Target, a Mycobacterium methyltransferase domain-containing protein: MPRSTTTSGNSAVTRDGSAVEIYRRMPSLGEIEQVQSLLVPNSSVLDLGAGTGRVADALASLGHRVTAVDDSPDMLAQICKARAVAARIEDLRLAETFDAVLLMSNLVNYPNAQLRRAMLATVAHHLSPTGRAVIQWAPPSLLASRPAGWTKSLPANGVEVTLTVHSNSGGITTGEFTLAADGQLWRQSLVLQRVSVATIRDELMAAGLGLTTAAPDSTRWLQVTSLPAAVR

Starting binder, a nanobody (VHH): DVQLVESGGGLVQAGGSLRLSCAASGFTFSYYIMYWGRQAPGKGREWVSGISHDGGYKAYASSVKGRFTISRDNAKNTLYLQMNNLKPEDTALYYCARATITMFDIDLYWGQGTQVTVSS

Predicted complex (target, then binder):
């Protein structure tokens, strides 16, 4: 799937690599702290859909052994500390398991249920029996609360970040994420499916995974463990 | 638990000054962008000022630029707003906020607020 220059799908790459530039400039320290707080120190970590490795490299600097997976060579070229692996998430089958598996960037909200189930199968394949998966998602109540015309802008580290909702109907939210810096503007189109707590729990269970988060609709961070075979 | 506790509000005459503080706990303060917002009676909450995690970038709403100064002390986990030359239209409940920016999302966690009342 090509990443577009100004507007398209859930992934965007401009003609000069602007999607890479967007991810490279994003302020991420708070997101890194939130992810780190969910991990055991010095864990082996598989980061699925790692992009430029902003989270993966930070976790490696904090002492984790990190494998970062993305299908974009331009994204992976930015990775300095994590082990980079070029693959589609749904196709990845390493002969190893990890203490932690991350599925970030609201990938489970992409409007393709078959792909979502395939990505969850990849999570299950790579998770050690005592490991924990962390899934970043847009909870259903959050998406429901953002009607057409909803917008939020903030200046962030010399970059102005804007999120705008263009439509919200039929369980699909469309919008745009924009970064403005140095007289330049980068845009990425967003298309997010509202996924109910019941649906994500059922799809996790079908993959052999159990949702352990107490209030999933109140957080962007789902915590997940392997289920024993007898429970499935 | 994330907590943001604002203080320093009060009653002041037009032309006067106040300094607001926001004490942060339950997270690594120096990792986050922080904001001040305000809500006047009968109005929605509006953005007032923002500051980057290291204090290197500051931004202000046009209505307060030149009169208000945002600052932070990361060693004390405290955000500040120095408000000078206050006007009756600055009367509002003032809130601090922690900003989290992720791929495709902007999330603000707000404190409970401190009242500023400017008499003419």
């Amino acid at each position: 799937m090509p990443r577009s220059t100004t507007t398209s799908g859930n992934s965007a790459v401009t003609r000069d690599g602007s999607a890479v530039e967007i991810y490279r400039r994003m302020p991420s320290l708070g997101e890194i702290e939130q992810v780190q707080s969910l991990l055991v120190p010095n864990s082996s970590v598989l980061d699925l859909g790692a992009g430029t490795g902003r989270v993966a490299d930070a976790l490696a600097s904090l002492g984790h052994r990190v494998t970062a997976v993305d299908d974009s060579p331009d994204m992976l070229a930015q990775i300095c500390k994590a082990r980079a692996v070029a693959a589609r998430i749904e196709d990845l089958r390493l002969a190893e398991t990890f203490d932690a598996v991350l599925l970030m960037s609201n990938l489970v909200n992409y409007p393709n249920a078959q792909l979502r189930r395939a990505m969850l199968a990849t999570v299950a394949h790579h998770l050690s029996p005592t490991g924990r998966a962390v899934i970043q998602w847009a909870p259903p109540s959050l998406l429901a609360s953002r009607p057409a015309g909803w917008t939020k802008s903030l200046p962030a580290n010399g970059v102005e970040v804007t999120l705008t909702v263009h439509s919200n109907s039929g369980g699909i939210t469309t919008g745009e994420f924009t970064l403005a810096a140095d007289g330049q503007l980068w845009r990425q189109s967003l298309v997010l499916q509202r996924v109910s707590v019941a649906t994500i729990r059922d799809e996790l269970m079908a993959a052999g995974l159990g949702l352990t988060t107490a209030a999933p609709d109140s957080t962007r961070w789902l915590q997940v463990t392997s289920l024993p075979a007898a429970v499935r | 638990d994330v907590q943001l506790v604002e203080s320093g509000g009060g009653l002041v005459q037009a032309g006067g000054s106040l300094r607001l503080s926001c004490a942060a706990s339950g997270f690594t303060f120096s990792y986050y962008i922080m904001y001040w917002g305000r809500q006047a009676p009968g109005k929605g909450r509006e953005w007032v000022s923002g500051i980057s995690h290291d204090g290197g970038y500051k931004a202000y709403a046009s209505s307060v630029k030149g009169r208000f100064t945002i600052s932070r002390d990361n060693a004390k986990n405290t955000l500040y707003l120095q408000m000078n030359n206050l006007k009756p239209e600055d009367t509002a409940l003032y809130y601090c906020a922690r900003a989290t920016i992720t791929m495709f999302d902007i999330d603000l966690y707000w404190g409970q607020g401190t009242q500023v009342t400017v008499s003419s």

The site comprised a helical face (target Tyr23 and Leu29 to Gln34), largely hydrophobic strands (target Leu154, Pro155, Val161 and Leu190) and loops bearing target Arg146 and Arg220. CDR1 mainly met the helical face, CDR2 lay around target Pro155 to Gly158, and CDR3 spanned the site. Numbering is sequential along each chain and follows no antibody scheme. All structures and binding outcomes were computed rather than measured. Each trial made two swaps in the parent, the best binder up to that point.

Trial 1 scored p.Tyr35Ile with p.Met103Phe; the predicted effect was detrimental. In CDR1, Ile35 still touched target Leu154 but lacked the tyrosine's hydrogen bond to the target Pro155 backbone. In CDR3, Phe103 met target Tyr23 and Met26, as methionine had. The missing bond may have contributed, although neither swap was tested alone.

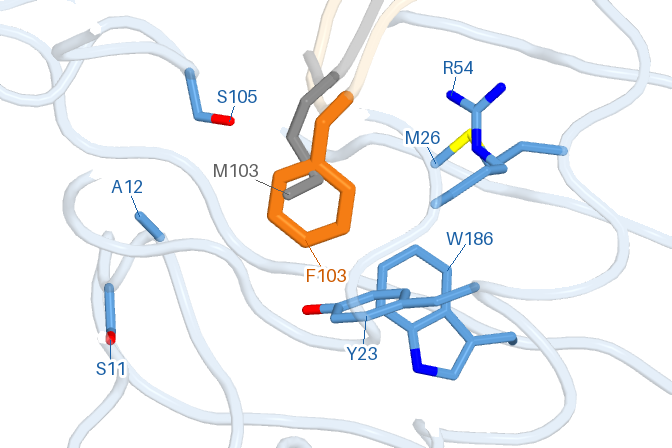
Binder p.Met103Phe (old side chain gray, new orange) is shown with target Tyr23, Met26 and Trp186 (blue). Throughout, dashed lines are the polar contacts of just the one model drawn; some don't hold up in repeat predictions, and the text doesn't count them.

In trial 2, the p.Met103Leu and p.Ile106Glu variant seemed, in the model, to bind far less strongly than the parent. It could not be reliably placed on the target. In the parent, Met103 lay against target Tyr23 and Met26, and Ile106 of CDR3 against target Lys152, Leu154 and Val161. Burying a carboxylate in the latter, mostly nonpolar patch was plausibly costly.

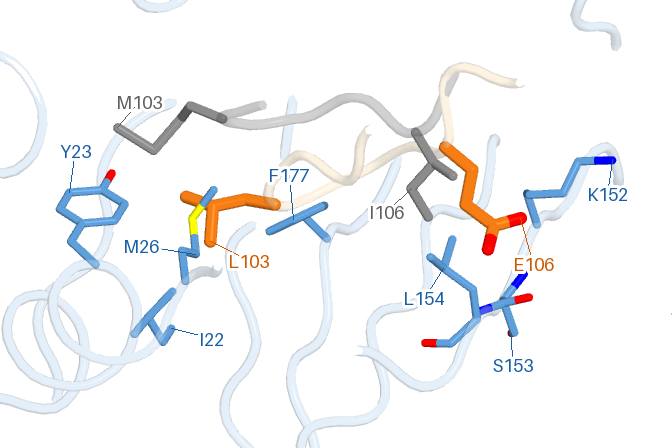
Binder p.Met103Leu and p.Ile106Glu are overlaid on the parent's pose near target Tyr23, Met26, Lys152 and Leu154.

Trial 3, p.Tyr35Trp with p.Tyr57Leu, gave a large loss in predicted affinity. No dependable binding geometry emerged. Tryptophan added bulk and removed the hydroxyl where Tyr35 had bonded to target Pro155, while leucine replaced a CDR2 ring that had rested on target Gly158. Either could have spoiled the fit.

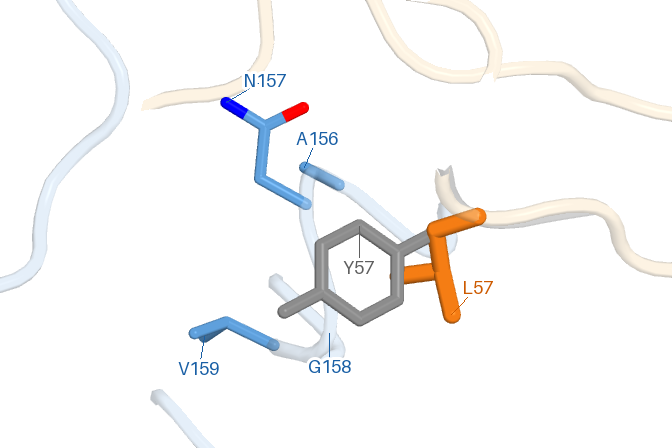
Binder p.Tyr57Leu is overlaid on the parent's pose beside target Ala156 to Val159.

With p.Tyr32Gln and p.Asp105Gln in trial 4, binding was expected to increase. In CDR3, Gln105 exchanged the aspartate's salt bridges to target Arg146 and Arg220 for a hydrogen bond to target Gln136 and contact with Arg220. Binder Asp107 took over the Arg146 bridge, and binder Leu108 reached target Leu154. In CDR1, Gln32 lost the tyrosine's hydrogen bonds to target Gly30, Glu33 and Gln34, and binder Tyr31 and Ser52 also lost contacts. The CDR3 rearrangement may have outweighed these losses. Both swaps were carried forward.

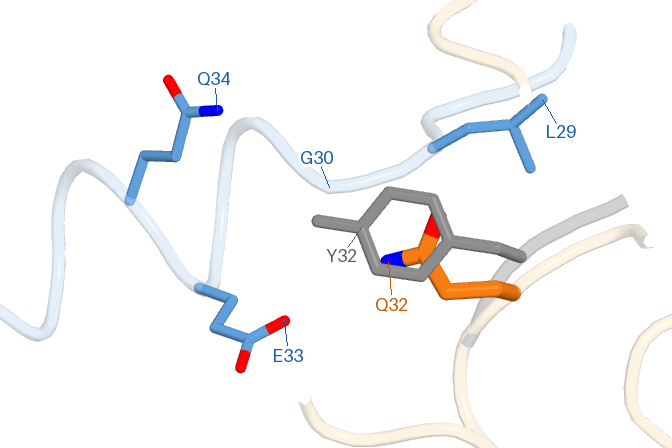
Binder p.Tyr32Gln is shown with target Leu29, Gly30, Glu33 and Gln34.

Trial 5 scored p.Tyr35Lys with p.Ile101Arg; the predicted effect was strongly detrimental. The binder's position was left uncertain. Tyr35 had engaged target Leu154 and Pro155, and Ile101 of CDR3 had touched target Pro27, Leu29 and Val161. These nonpolar surfaces probably suited long, positively charged side chains poorly.

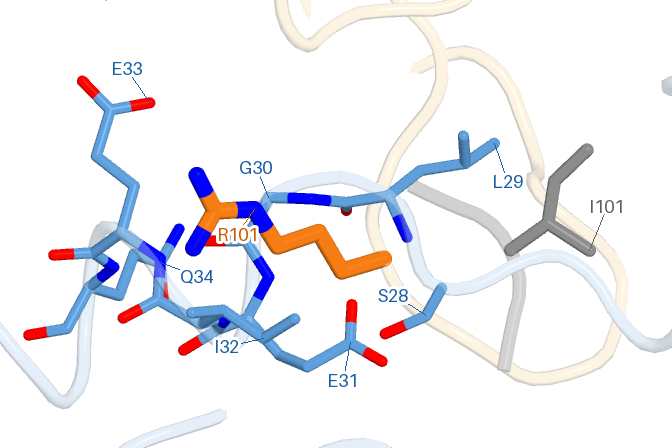
Binder p.Ile101Arg is overlaid on the parent's pose near target Ser28 to Gln34.

In trial 6, the p.Gln32Tyr and p.Phe104Trp variant appeared, as modelled, to bind more strongly than the parent. The restored Tyr32 again formed hydrogen bonds to target Glu33 and the Gly30 backbone, and binder Tyr31 regained contact with Glu33. In CDR3, Trp104 lay against target Gln188 and Leu190, whereas phenylalanine had met Asn106 and Leu190. Binder Gln105 lost its bond to target Gln136. The gain could have come from either swap, and both entered the parent.

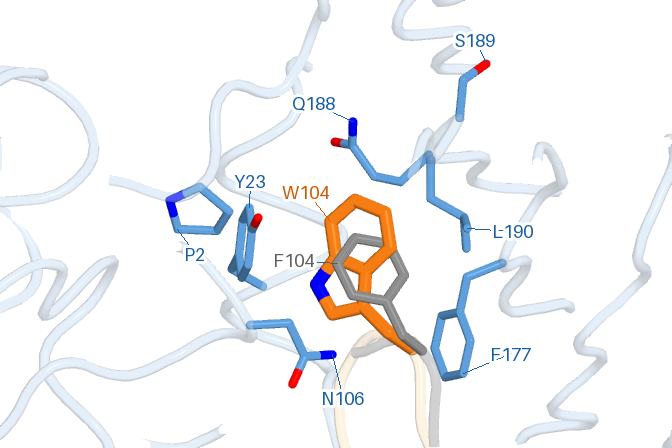
Binder p.Phe104Trp is shown with target Asn106, Phe177, Gln188 and Leu190.

Trial 7, p.Ala59Val with p.Ile101Trp, led to a steep fall in predicted affinity. In CDR2, Val59 did not keep alanine's contact with target Pro155. Trp101 retained target Pro27 and Val161 and added Met26 and Ala156, but the binder shifted, perhaps to accommodate the extra bulk. Binder Trp104 and Gln105 gained interactions, while Tyr32, Tyr57 and Thr102 each lost one.

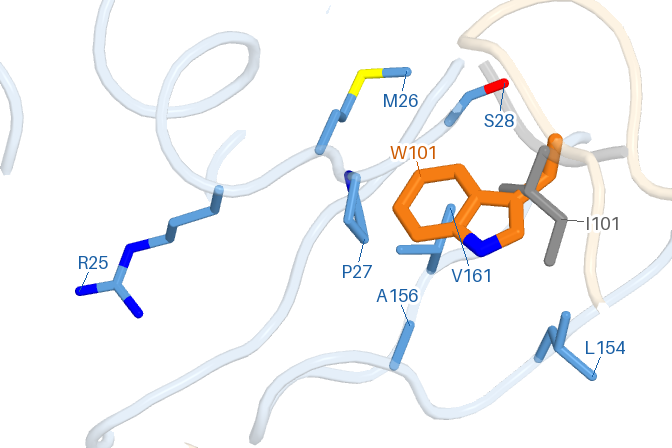
Binder p.Ile101Trp is shown with target Met26, Pro27, Ala156 and Val161.

With p.Thr102Tyr and p.Ile106Leu in trial 8, binding was expected to decrease sharply. The model offered no trustworthy arrangement of the complex. In the parent's CDR3, Thr102 touched target Glu31, and Ile106 sat among target Lys152, Leu154, Val161 and Leu163. A large ring at 102 or altered branching at 106 may have fitted badly.

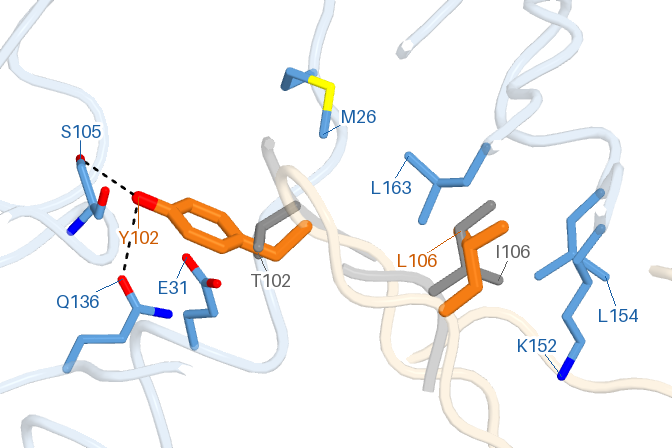
Binder p.Ile106Leu and p.Thr102Tyr are shown with target Glu31, Lys152, Leu154 and Leu163.

Trial 9 scored p.Thr100Ile with p.Gln105Asn; the predicted effect was inconsequential. In CDR3, Ile100 replaced threonine's hydrogen bond to target Gln34 with simple packing. The shorter Asn105 stayed against target Arg220 and added a hydrogen bond to target Arg146. These changes may have offset each other, and the parent was retained.

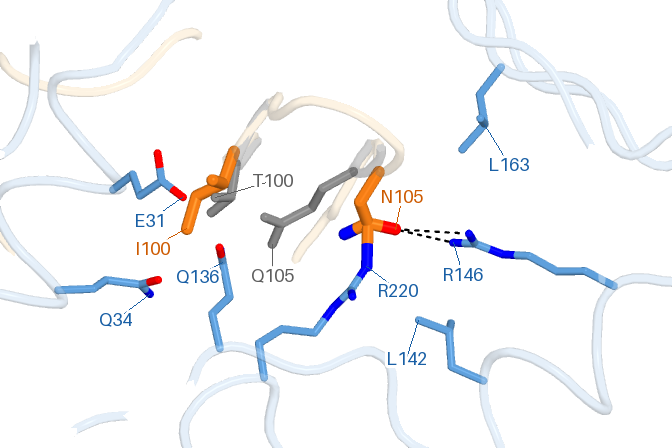
Binder p.Gln105Asn and p.Thr100Ile are shown with target Gln34, Gln136, Arg146 and Arg220.

In trial 10, the p.Ala59Tyr and p.Leu108Trp variant seemed, by prediction, to bind much less strongly than the parent. Tyr59 kept the contact with target Pro155, added Ala156 and formed hydrogen bonds to the target backbone at Asn157 and Gly158. Trp108 of CDR3 touched target Leu154, as leucine had, and binder Trp104 gained a backbone hydrogen bond to target Arg146. These richer contacts did not explain the result.

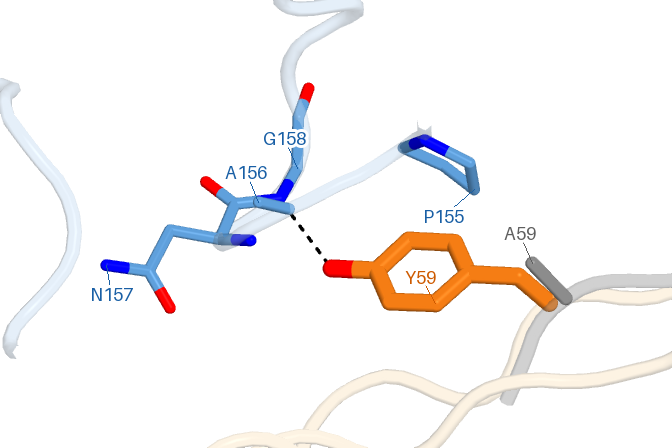
Binder p.Ala59Tyr is shown with target Pro155 to Gly158.

Trial 11, p.Tyr32Leu with p.Thr100Ser, produced a loss in predicted affinity. Leu32 only grazed target Leu29 and Gly30, without tyrosine's hydrogen bonds to Gly30 and Glu33. Ser100 kept a hydroxyl but lost the bond to target Gln34, merely brushing Gly30 and Glu31. The reduced contact with the helical face probably outweighed a recovered bond from binder Gln105 to target Gln136.

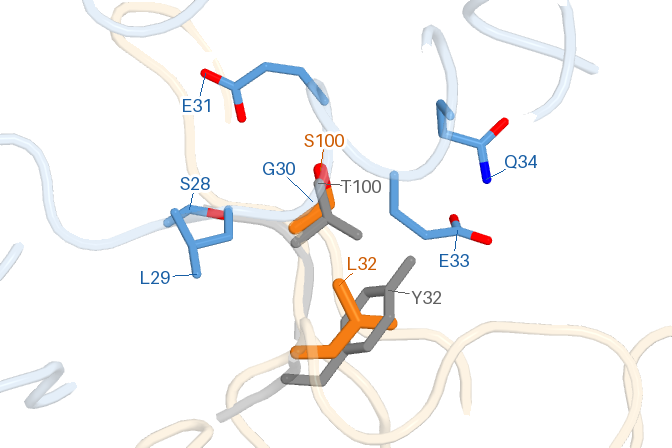
Binder p.Tyr32Leu and p.Thr100Ser are shown with target Gly30, Glu31, Glu33 and Gln34.

With p.Tyr31Gly and p.Ile106Tyr in trial 12, binding was expected to drop far below the parent's. The variant's contacts could not be assigned with confidence. Glycine removed a CDR1 ring that had leaned on target Glu33, and Tyr106 may have been too large for isoleucine's place between target Leu154 and Val161.

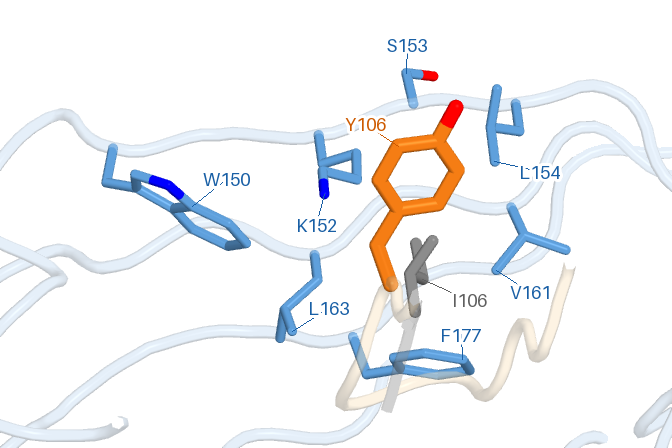
Binder p.Ile106Tyr is overlaid on the parent's pose near target Lys152, Leu154, Val161 and Leu163.

Trial 13 scored p.Ile106Val with p.Asp107Asn; the predicted effect was highly detrimental. Although both swaps were modest, no reliable complex resulted. Valine offered the target strands one carbon fewer, and neutral asparagine could not reproduce the salt bridge from Asp107 of CDR3 to target Arg220. Their contributions could not be separated.

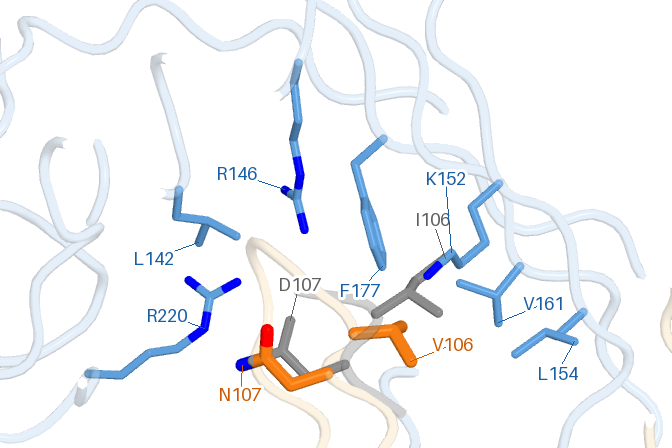
Binder p.Ile106Val and p.Asp107Asn are overlaid on the parent's pose near target Arg146, Leu154, Val161 and Arg220.

In trial 14, the p.Trp104Pro and p.Leu108Tyr variant appeared, as computed, to bind far more weakly than the parent. Its placement remained unresolved. Proline removed the ring that had met target Gln188 and Leu190 and may have distorted CDR3, while tyrosine enlarged a side chain that had adjoined target Leu154.

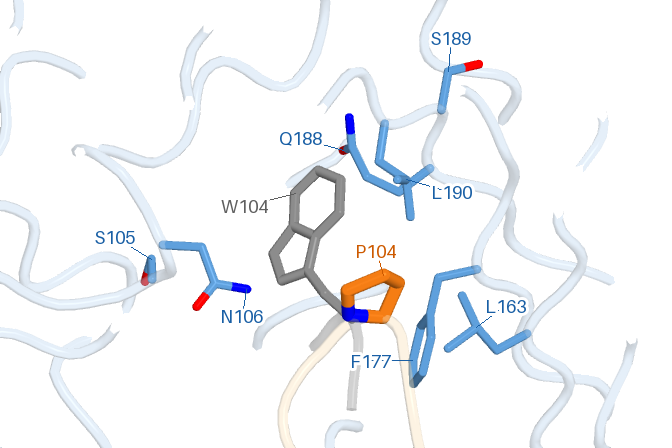
Binder p.Trp104Pro is overlaid on the parent's pose near target Phe177, Gln188 and Leu190.

Trial 15, p.Gly56Arg with p.Trp104His, gave a gain in predicted affinity. His104 gave up tryptophan's contacts with target Gln188 and Leu190 to rest on target Ser105 and form a hydrogen bond with it. Binder Gln105 regained its bond to target Gln136, and binder Ile101 traded target Pro27 for Met26. A smaller, polar ring plausibly suited the serine. Position 56 in CDR2 made no persistent contact before or after, though an indirect contribution could not be excluded. Both swaps were kept.

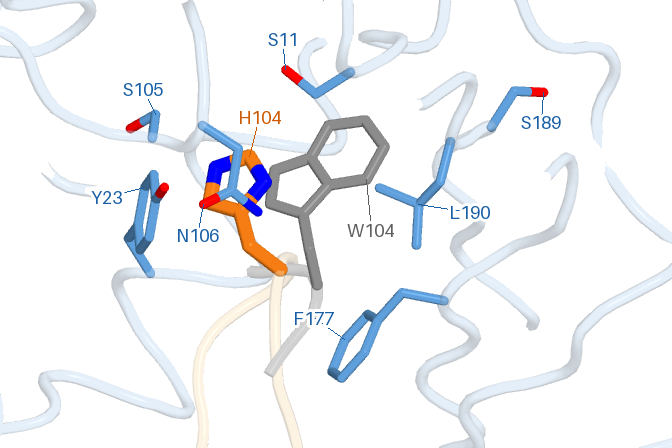
Binder p.Trp104His is shown with target Tyr23, Ser105, Asn106 and Leu190.

The trial 15 variant was the best overall, with predicted binding far better than that of the start. Its net changes were p.Gly56Arg, p.Phe104His and p.Asp105Gln, and its interface was modelled with confidence.

Final binder: DVQLVESGGGLVQAGGSLRLSCAASGFTFSYYIMYWGRQAPGKGREWVSGISHDGRYKAYASSVKGRFTISRDNAKNTLYLQMNNLKPEDTALYYCARATITMHQIDLYWGQGTQVTVSS

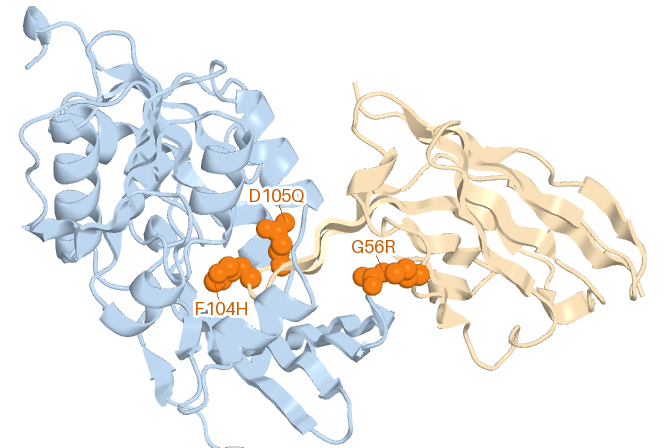
The final complex is shown with the target pale blue, the binder pale orange and the changed side chains Arg56, His104 and Gln105 as orange spheres.

Because swaps were always paired, preferences at single positions remained inferences. On the target's helical face, the predictions favored hydroxyl-bearing binder residues, with Thr28, Tyr32 and Thr100 together bonding to target Gly30, Glu33 and Gln34. Around target Leu154 and Pro155, they favored binder Tyr35 with its bond to the backbone, supported by Trp47, a small Ala59 and Leu108. In CDR3, hydrophobic Ile101, Met103 and Ile106 converged on target Phe177. Beside them, the favored design offered a small polar ring at 104 for target Ser105, a neutral amide at 105 near target Gln136, and an acid at 107 for target Arg220.

The predictions argued against replacing binder Tyr35 or Ile106, since every variant that did so fared worse, even with leucine or valine at 106. They also disfavored charge on the nonpolar patches, proline at binder position 104 and added bulk at 59, 101, 102 or 108, even where a larger side chain made more contacts.